# Side-chain substitutions in a minibinder against an HxlR family regulator

An arginine projecting from a strand marked the site, between a largely polar helical surface and a proline-rich loop. The target, an HxlR family transcriptional regulator from the Terrabacteria group, was approached by a 63-residue minibinder, chiefly through the binder's second and third helices.

Target sequence: MATIHELSGLPADVYSAKCPTREVLDTIAGKWTVLIVDALAEGTLRYTDLRRRIDGISQKMLTQTLRQLETDGFVERTVYPTVPPRVEYALTDLGASLREPITALREWIETNINRIEDARRRTA

Starting binder: MTREEKIKLVRKFFEKLKKEIENNPDYKKYEDAYDYFWIVLMDTDDDEELDIAFEVMKEIFKQ

Predicted starting complex, target first:
């Protein structure tokens, strides 16, 4: 006899819109997350370095993404309130553990992008 | 000074920094400060963080 949790797959069900796993997946799968994790892979960077390195990101999107990553425990923020002040970011141990899956996803995309573009042209 | 008054002064100073950078895009020594105040103003729900930013602003303004 199955319980309602076993039948529905709640609460650990990535197919449920309200599952915490789904929310984390949404954060991790964002393109800015991939770029930020890649940029921080070799060490601590200033906010300004991230803004310059990640082509096309707005300050609003960079700040919002970094805040979400900090909230989820993937990055640490350090503020130096000197004159002049600066802000630095680094991956946590948990954030560093994302490097392998993110790299695998990026490499798959790079390998298959021509096939994806060909399919898009047939559907257009 | 109220929280709201501190935010208004920090924002006014931030807009001044923004104009300095826009008028001279190679003015790199201010970029870290510009980004710092942007971050504080985006989500300043921490009174200690706001107080620190306000003091940093005052130190920069003295120069």
């Amino acid at each position: 006899m199955a319980t309602i949790h076993e039948l529905s797959g709640l609460p650990a069900d990535v197919y449920s819109a309200k599952c915490p796993t789904r929310e984390v997946l949404d954060t991790i799968a964002g393109k800015w997350t991939v770029l930020i994790v890649d940029a921080l892979a070799e060490g601590t960077l200033r906010y300004t370095d991230l803004r310059r390195r990640i082509d096309g990101i707005s300050q609003k999107m960079l700040t919002q993404t970094l805040r979400q990553l900090e909230t989820d425990g993937f990055v640490e923020r350090t503020v130096y309130p000197t004159v002049p002040p600066r802000v630095e970011y680094a991956l946590t141990d948990l954030g560093a553990s994302l490097r392998e899956p993110i790299t695998a996803l990026r490499e798959w995309i790079e390998t298959n992008i021509n096939r994806i573009e060909d399919a898009r042209r047939r559907t257009a | 000074m109220t929280r709201e008054e501190k935010i208004k002064l920090v924002r006014k100073f931030f807009e001044k920094l923004k104009k300095e950078i826009e008028n001279n895009p190679d003015y790199k020594k201010y970029e870290d400060a510009y980004d710092y105040f942007w971050i504080v103003l985006m989500d300043t729900d921490d009174d200690e963080e706001l107080d620190i930013a306000f003091e940093v602003m005052k130190e920069i303004f003295k120069q």

All structures and binding outcomes described here were computed, not measured. Each candidate was compared with the parent sequence, the best design up to that point, and every substitution was made in the binder.

## 1. Position 35

The first substitution was aspartate 35 to phenylalanine, in helix 2. The aspartate lay against the target's Tyr47, hydrogen-bonded to Thr48 and Gln59, and formed a salt bridge with Arg51. Predicted affinity was lower. The candidate could not be placed reliably, probably because a hydrocarbon ring cannot satisfy those polar partners.

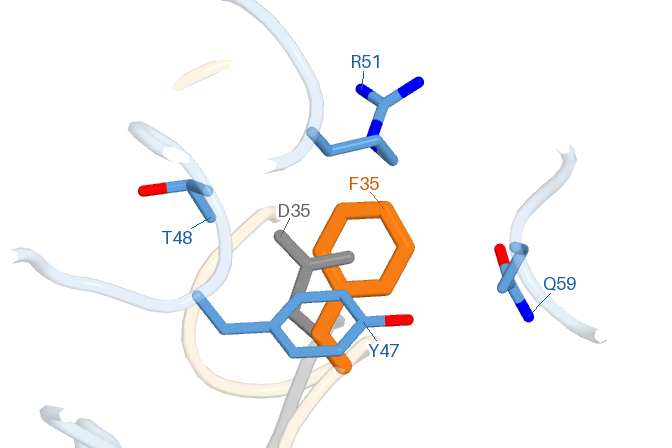
Aspartate 35 to phenylalanine near Tyr47, Thr48, Arg51 and Gln59, with the old side chain gray, the new one orange and target residues blue. Here and below, any dashes link polar atoms that lie close in one sampled model; the description keeps to bonds found in a majority of the models.

## 2. Position 34

Tyrosine 34, which touched and hydrogen-bonded to the target's Gln59, was changed to tryptophan. Computed binding went down sharply, and no dependable pose emerged. The larger ring, lacking a hydroxyl, may have fitted poorly against the glutamine.

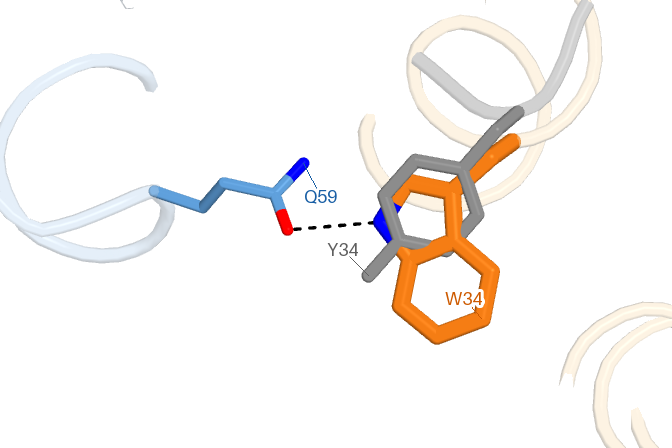
Tyrosine 34 to tryptophan beside the target's Gln59.

## 3. Position 56

In helix 3, valine 56 to tyrosine altered a residue resting on the target's Pro81 and Pro85. This was predicted to diminish binding. The pose became uncertain, suggesting limited room against the prolines.

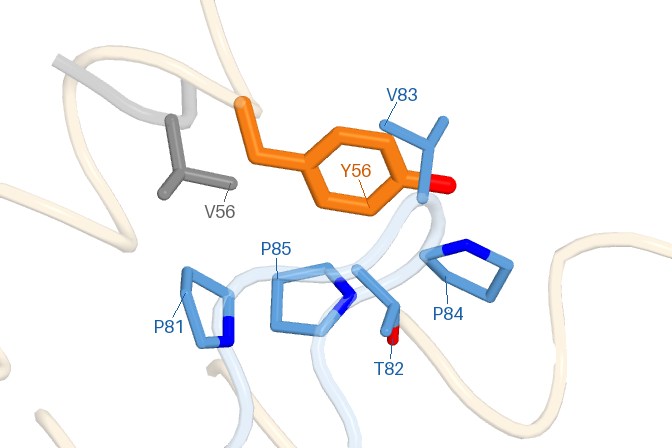
Valine 56 to tyrosine at the target loop from Pro81 to Pro85.

## 4. Position 49

Glutamate 49 to lysine reversed the charge of a helix 3 residue salt-bridged to the target's Arg77. Predicted binding was much weaker, with no trustworthy arrangement. Repulsion had presumably replaced attraction.

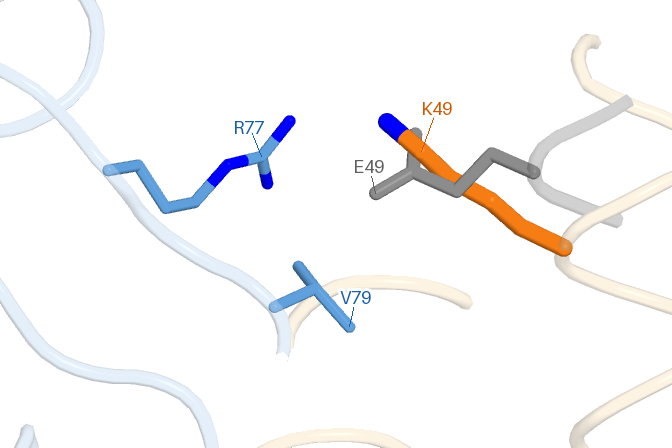
Glutamate 49 to lysine near the target's Arg77 and Val79.

## 5. Positions 33 and 36

This candidate combined alanine 33 to lysine with tyrosine 36 to asparagine. Both original residues touched the target's Pro85, and the tyrosine also covered Val79 and Val87. The pair was predicted to destabilize the complex severely. No reliable pose remained; polar groups probably suited this hydrophobic patch poorly, though neither substitution was isolated.

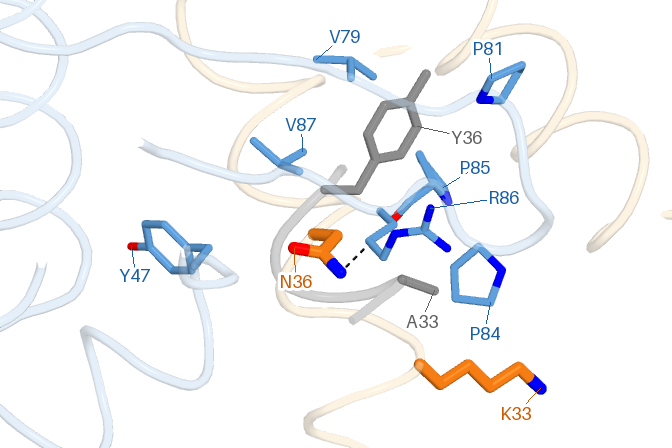
Alanine 33 to lysine and tyrosine 36 to asparagine near the target's Val79, Pro85 and Val87.

## 6. Positions 38 and 39

Tryptophan 38 to tyrosine accompanied isoleucine 39 to tyrosine. The tryptophan had contacted the target's Gln59 and Lys60 and hydrogen-bonded to Thr63, while the isoleucine met Tyr47 and Val87. Computed binding went up, and this candidate became the parent sequence.

Tyr38 now lay against the target's Thr63 and Gln64. Tyr39 reached Thr63, Arg67 and Arg77, hydrogen-bonding to Glu70 and the Arg67 backbone. Rings tipped with hydroxyls plausibly suited this polar surface, but the credit could not be divided. Neighboring contacts also shifted, with the binder's Asp35 acquiring new partners.

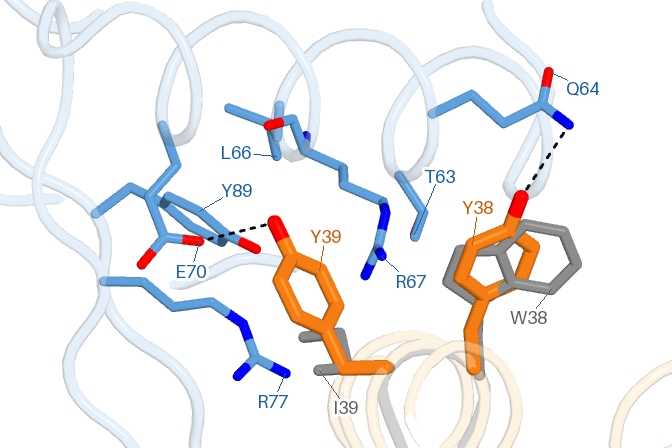
Tryptophan 38 to tyrosine and isoleucine 39 to tyrosine near the target's Thr63, Gln64, Arg67 and Glu70, with the old binder laid onto the new pose.

## 7. Position 35

Aspartate 35 to valine removed a residue that now touched the target's Tyr47, hydrogen-bonded to Thr63 and Tyr89, and formed a salt bridge with Arg77. Predicted affinity was far lower. As with phenylalanine, placement was unreliable, implying that this position needed its carboxylate.

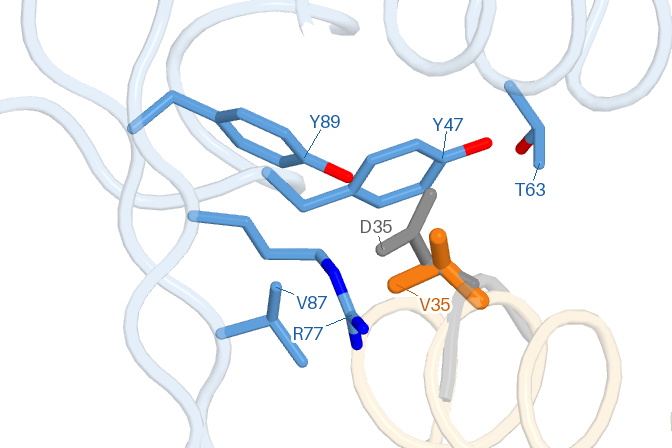
Aspartate 35 to valine among the target's Tyr47, Thr63, Arg77 and Tyr89.

## 8. Positions 34 and 36

Tyrosine 34 to threonine was paired with tyrosine 36 to phenylalanine. The former tyrosine spanned the target's Gln59, Lys60 and Thr63; the latter covered Val79, Pro81 and Pro85. Predicted binding was substantially weaker. Phe36 met Val79, Pro85 and Val87, whereas Thr34 only grazed Gln59. Lost coverage at position 34 was a plausible but unisolated cause.

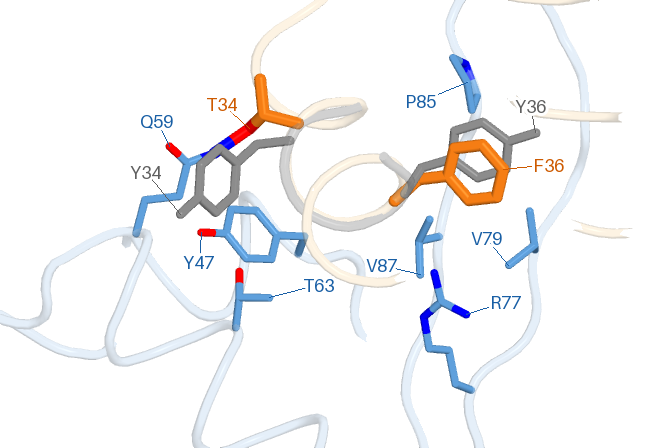
Tyrosine 34 to threonine and tyrosine 36 to phenylalanine near the target's Gln59, Val79, Pro85 and Val87.

## 9. Position 40

Valine 40 to alanine shortened a helix 2 residue with no persistent target contact. Computed binding was essentially unchanged. Alanine likewise stayed clear of the target, and the parent sequence was retained.

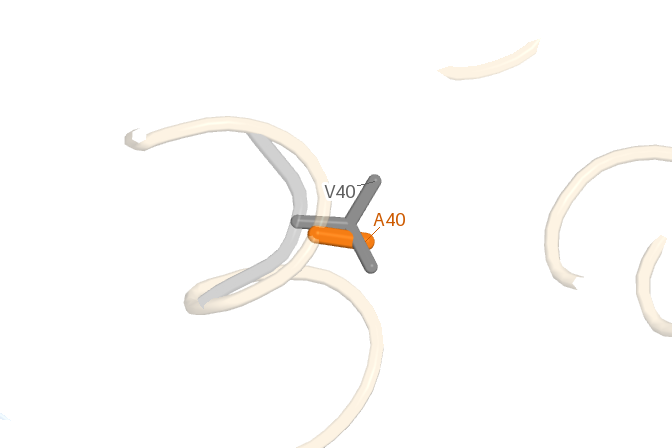
Valine 40 to alanine, with no target residue close enough to draw.

## 10. Positions 33 and 36

Alanine 33 to isoleucine and tyrosine 36 to serine changed both helix 2 residues touching the target's Pro85, the tyrosine also meeting Val79 and Pro81. Together they were predicted to diminish binding greatly. The pose was unresolved; serine may have left the patch uncovered, or isoleucine may have crowded it.

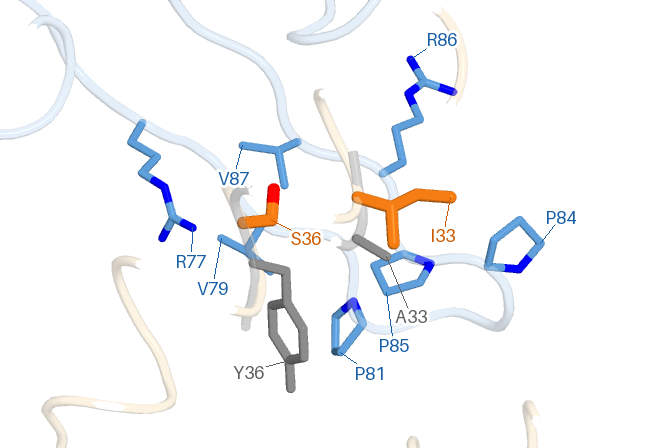
Alanine 33 to isoleucine and tyrosine 36 to serine near the target's Val79, Pro81 and Pro85, with the candidate laid onto the parent's pose.

## 11. Position 62

Lysine 62 to glycine affected a residue near the binder's C-terminus that made no lasting target contact. Computed binding went down steeply, and the pose became doubtful. The contacts did not explain this.

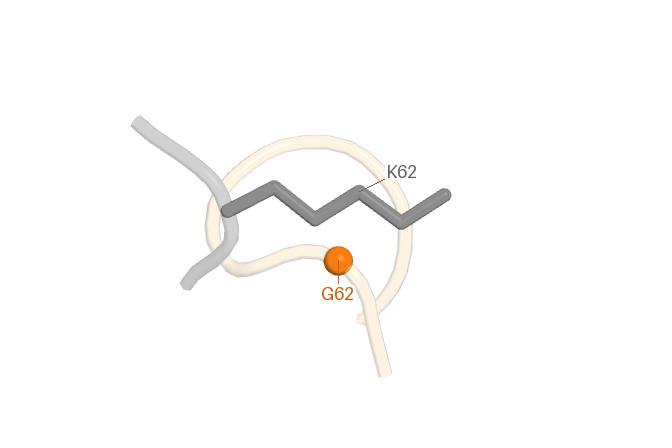
Lysine 62 to glycine, with no target residue within drawing range.

## 12. Positions 21 and 36

Isoleucine 21 to asparagine was combined with tyrosine 36 to glutamate. The isoleucine, in helix 1, touched the target's Gln59, and the tyrosine covered Val79, Pro81 and Pro85. Predicted affinity was much lower, without a credible pose. Placing a charge on a hydrophobic patch was probably costly, although the asparagine could have contributed.

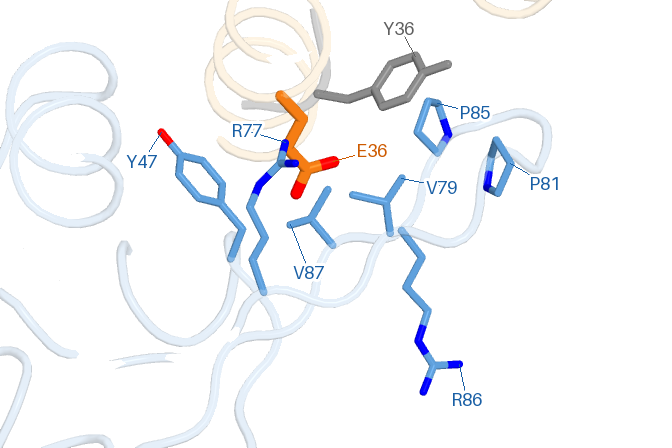
Tyrosine 36 to glutamate near the target's Val79, Pro81 and Pro85, with the candidate laid onto the parent's pose.

## 13. Position 55

Glutamate 55 to lysine reversed a helix 3 charge that had no regular target partner. Predicted binding stayed about level. Lysine found no partner either, the binder's Tyr38 lost contact with the target's Gln64, and the substitution was not kept.

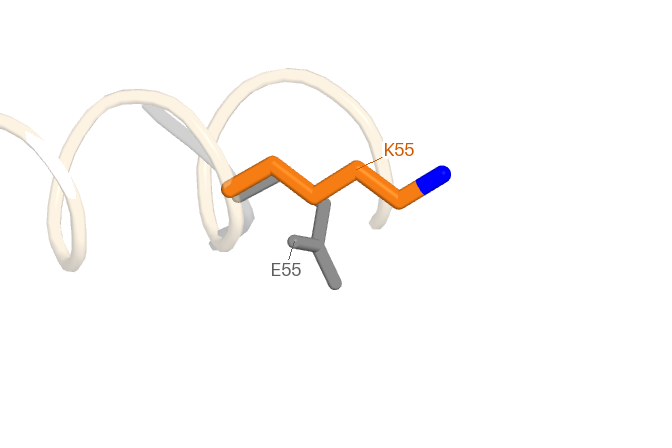
Glutamate 55 to lysine, with no target residue near enough to show.

## 14. Positions 18 and 60

Lysine 18 to isoleucine came with isoleucine 60 to leucine. The lysine only brushed the target's Gln59, and the original isoleucine brushed Val83 and Pro85. The combination was predicted to destabilize the complex markedly. Placement was uncertain, an effect that such marginal contacts did not account for.

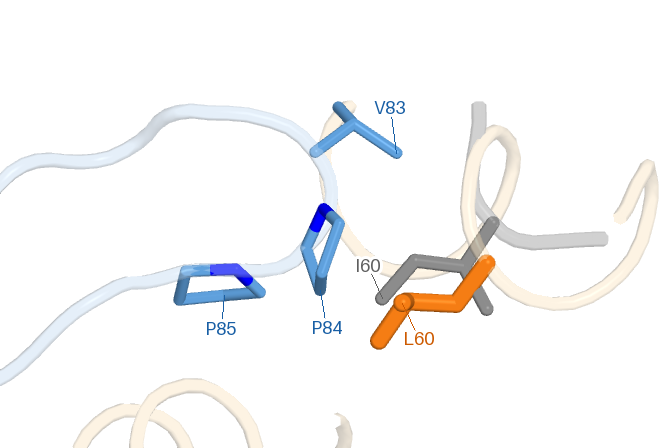
Isoleucine 60 to leucine near the target's Val83, Pro84 and Pro85, with the candidate laid onto the parent's pose.

## 15. Position 36

Tyrosine 36 to isoleucine was made alone, at the contact with the target's Val79, Pro81 and Pro85. It was predicted to boost binding greatly and was carried into the parent sequence.

Ile36 nestled against the target's Val79, Pro85 and Val87. Elsewhere, the binder's Lys29, Tyr38 and Tyr39 gained contact with the target's Pro84, Lys60 and Glu70, respectively, while Ile21 and Ala33 lost their contacts. A compact, branched hydrocarbon probably fitted the valines and let helix 2 settle more favorably.

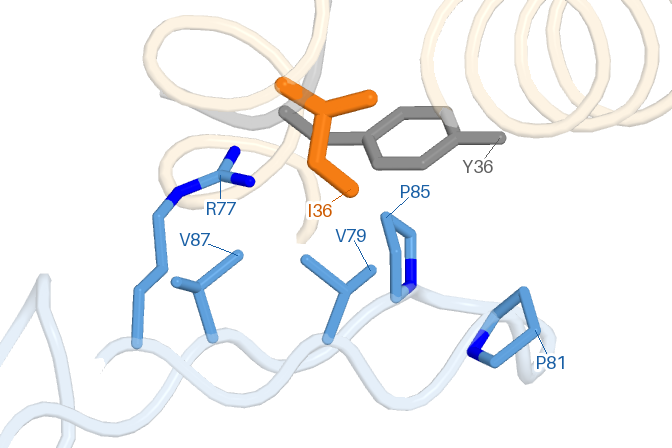
Tyrosine 36 to isoleucine near the target's Val79, Pro81, Pro85 and Val87.

## 16. Position 55

Glutamate 55 to lysine was repeated in the new parent sequence, where the glutamate still lacked a target partner. This time predicted affinity was far lower. The binder adopted a different pose, with lysine skimming the target's Pro81. Local contacts offered no explanation, but the effect evidently depended on the surrounding sequence.

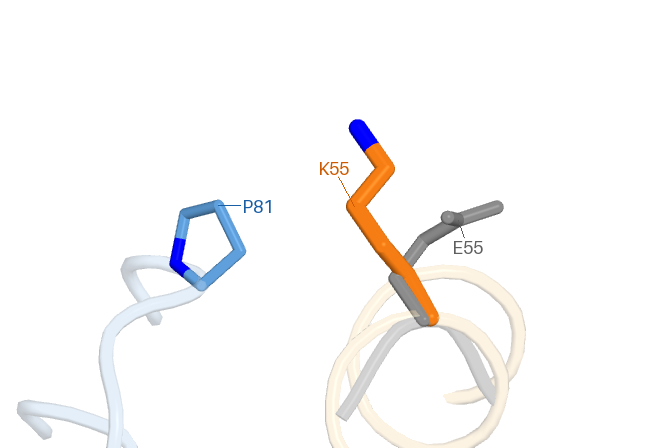
Glutamate 55 to lysine near the target's Pro81, with the old binder laid onto the new pose.

## 17. Positions 14 and 26

Phenylalanine 14 to tyrosine, in helix 1, joined aspartate 26 to lysine, in a loop. Neither original residue consistently touched the target. Computed binding went down considerably. The replacements made no sustained contact either, leaving the loss unexplained.

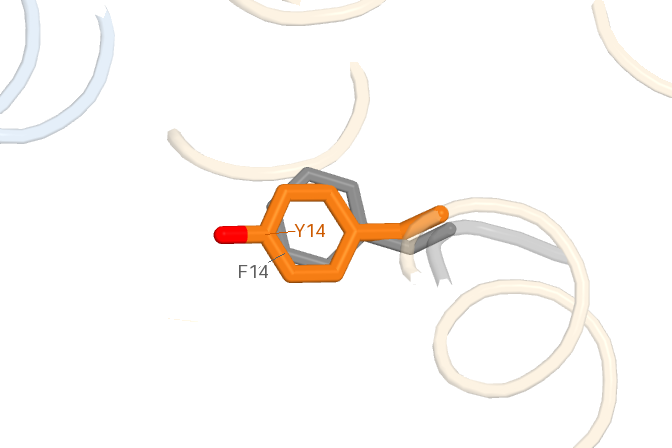
Phenylalanine 14 to tyrosine, with no target residue close enough to appear.

## 18. Position 30

Tyrosine 30 to glutamate replaced a loop residue lying against the target's Pro84. Predicted binding was much weaker. Glutamate did not hold that contact, and the binder's Lys29 also left Pro84. An aromatic face probably complemented the proline ring better than a carboxylate could.

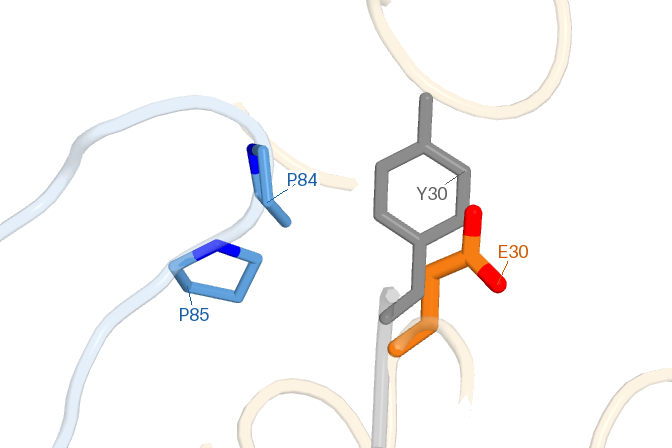
Tyrosine 30 to glutamate beside the target's Pro84 and Pro85.

## What the predictions favored

The best design was candidate 15, carrying tyrosine 36 to isoleucine, tryptophan 38 to tyrosine and isoleucine 39 to tyrosine. Its interface was modelled with confidence, and its predicted affinity was far higher than that of the starting binder.

Final binder: MTREEKIKLVRKFFEKLKKEIENNPDYKKYEDAYDIFYYVLMDTDDDEELDIAFEVMKEIFKQ

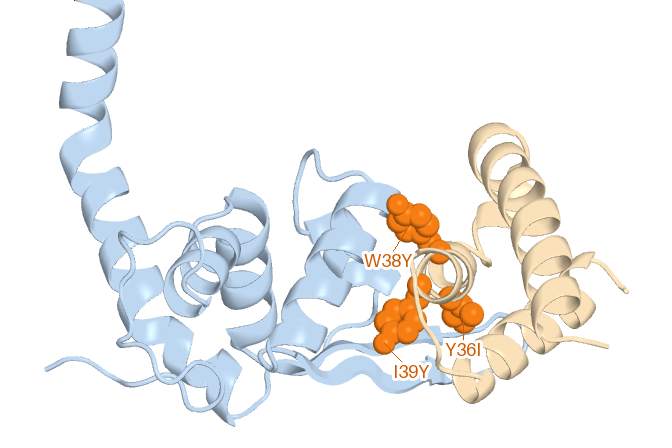
The final complex, with the target pale blue, the binder pale orange and side chains that differ from the start as orange spheres.

Helix 2 carried most of the interface. The predictions favored acidic binder residues at 35 and 49, facing the target's Arg77. The binder's Glu31 and Asp32 also paired with the target's Arg51, Arg52 and Arg46, though neither was varied. Along the target's helical surface from Gln59 to Glu70, tyrosines were favored at 34 and, as a pair, at 38 and 39.

The target's valines and prolines called for nonpolar surfaces of suitable size: isoleucine at binder position 36, valine at 56 and an aromatic ring at 30. The predictions argued against hydrophobic residues at 35, positive charge at 49, extra bulk at 34 or 56, glutamate at 30 and, from paired substitutions only, small polar or charged residues at 36. Even positions without target contacts could not be assumed free to change.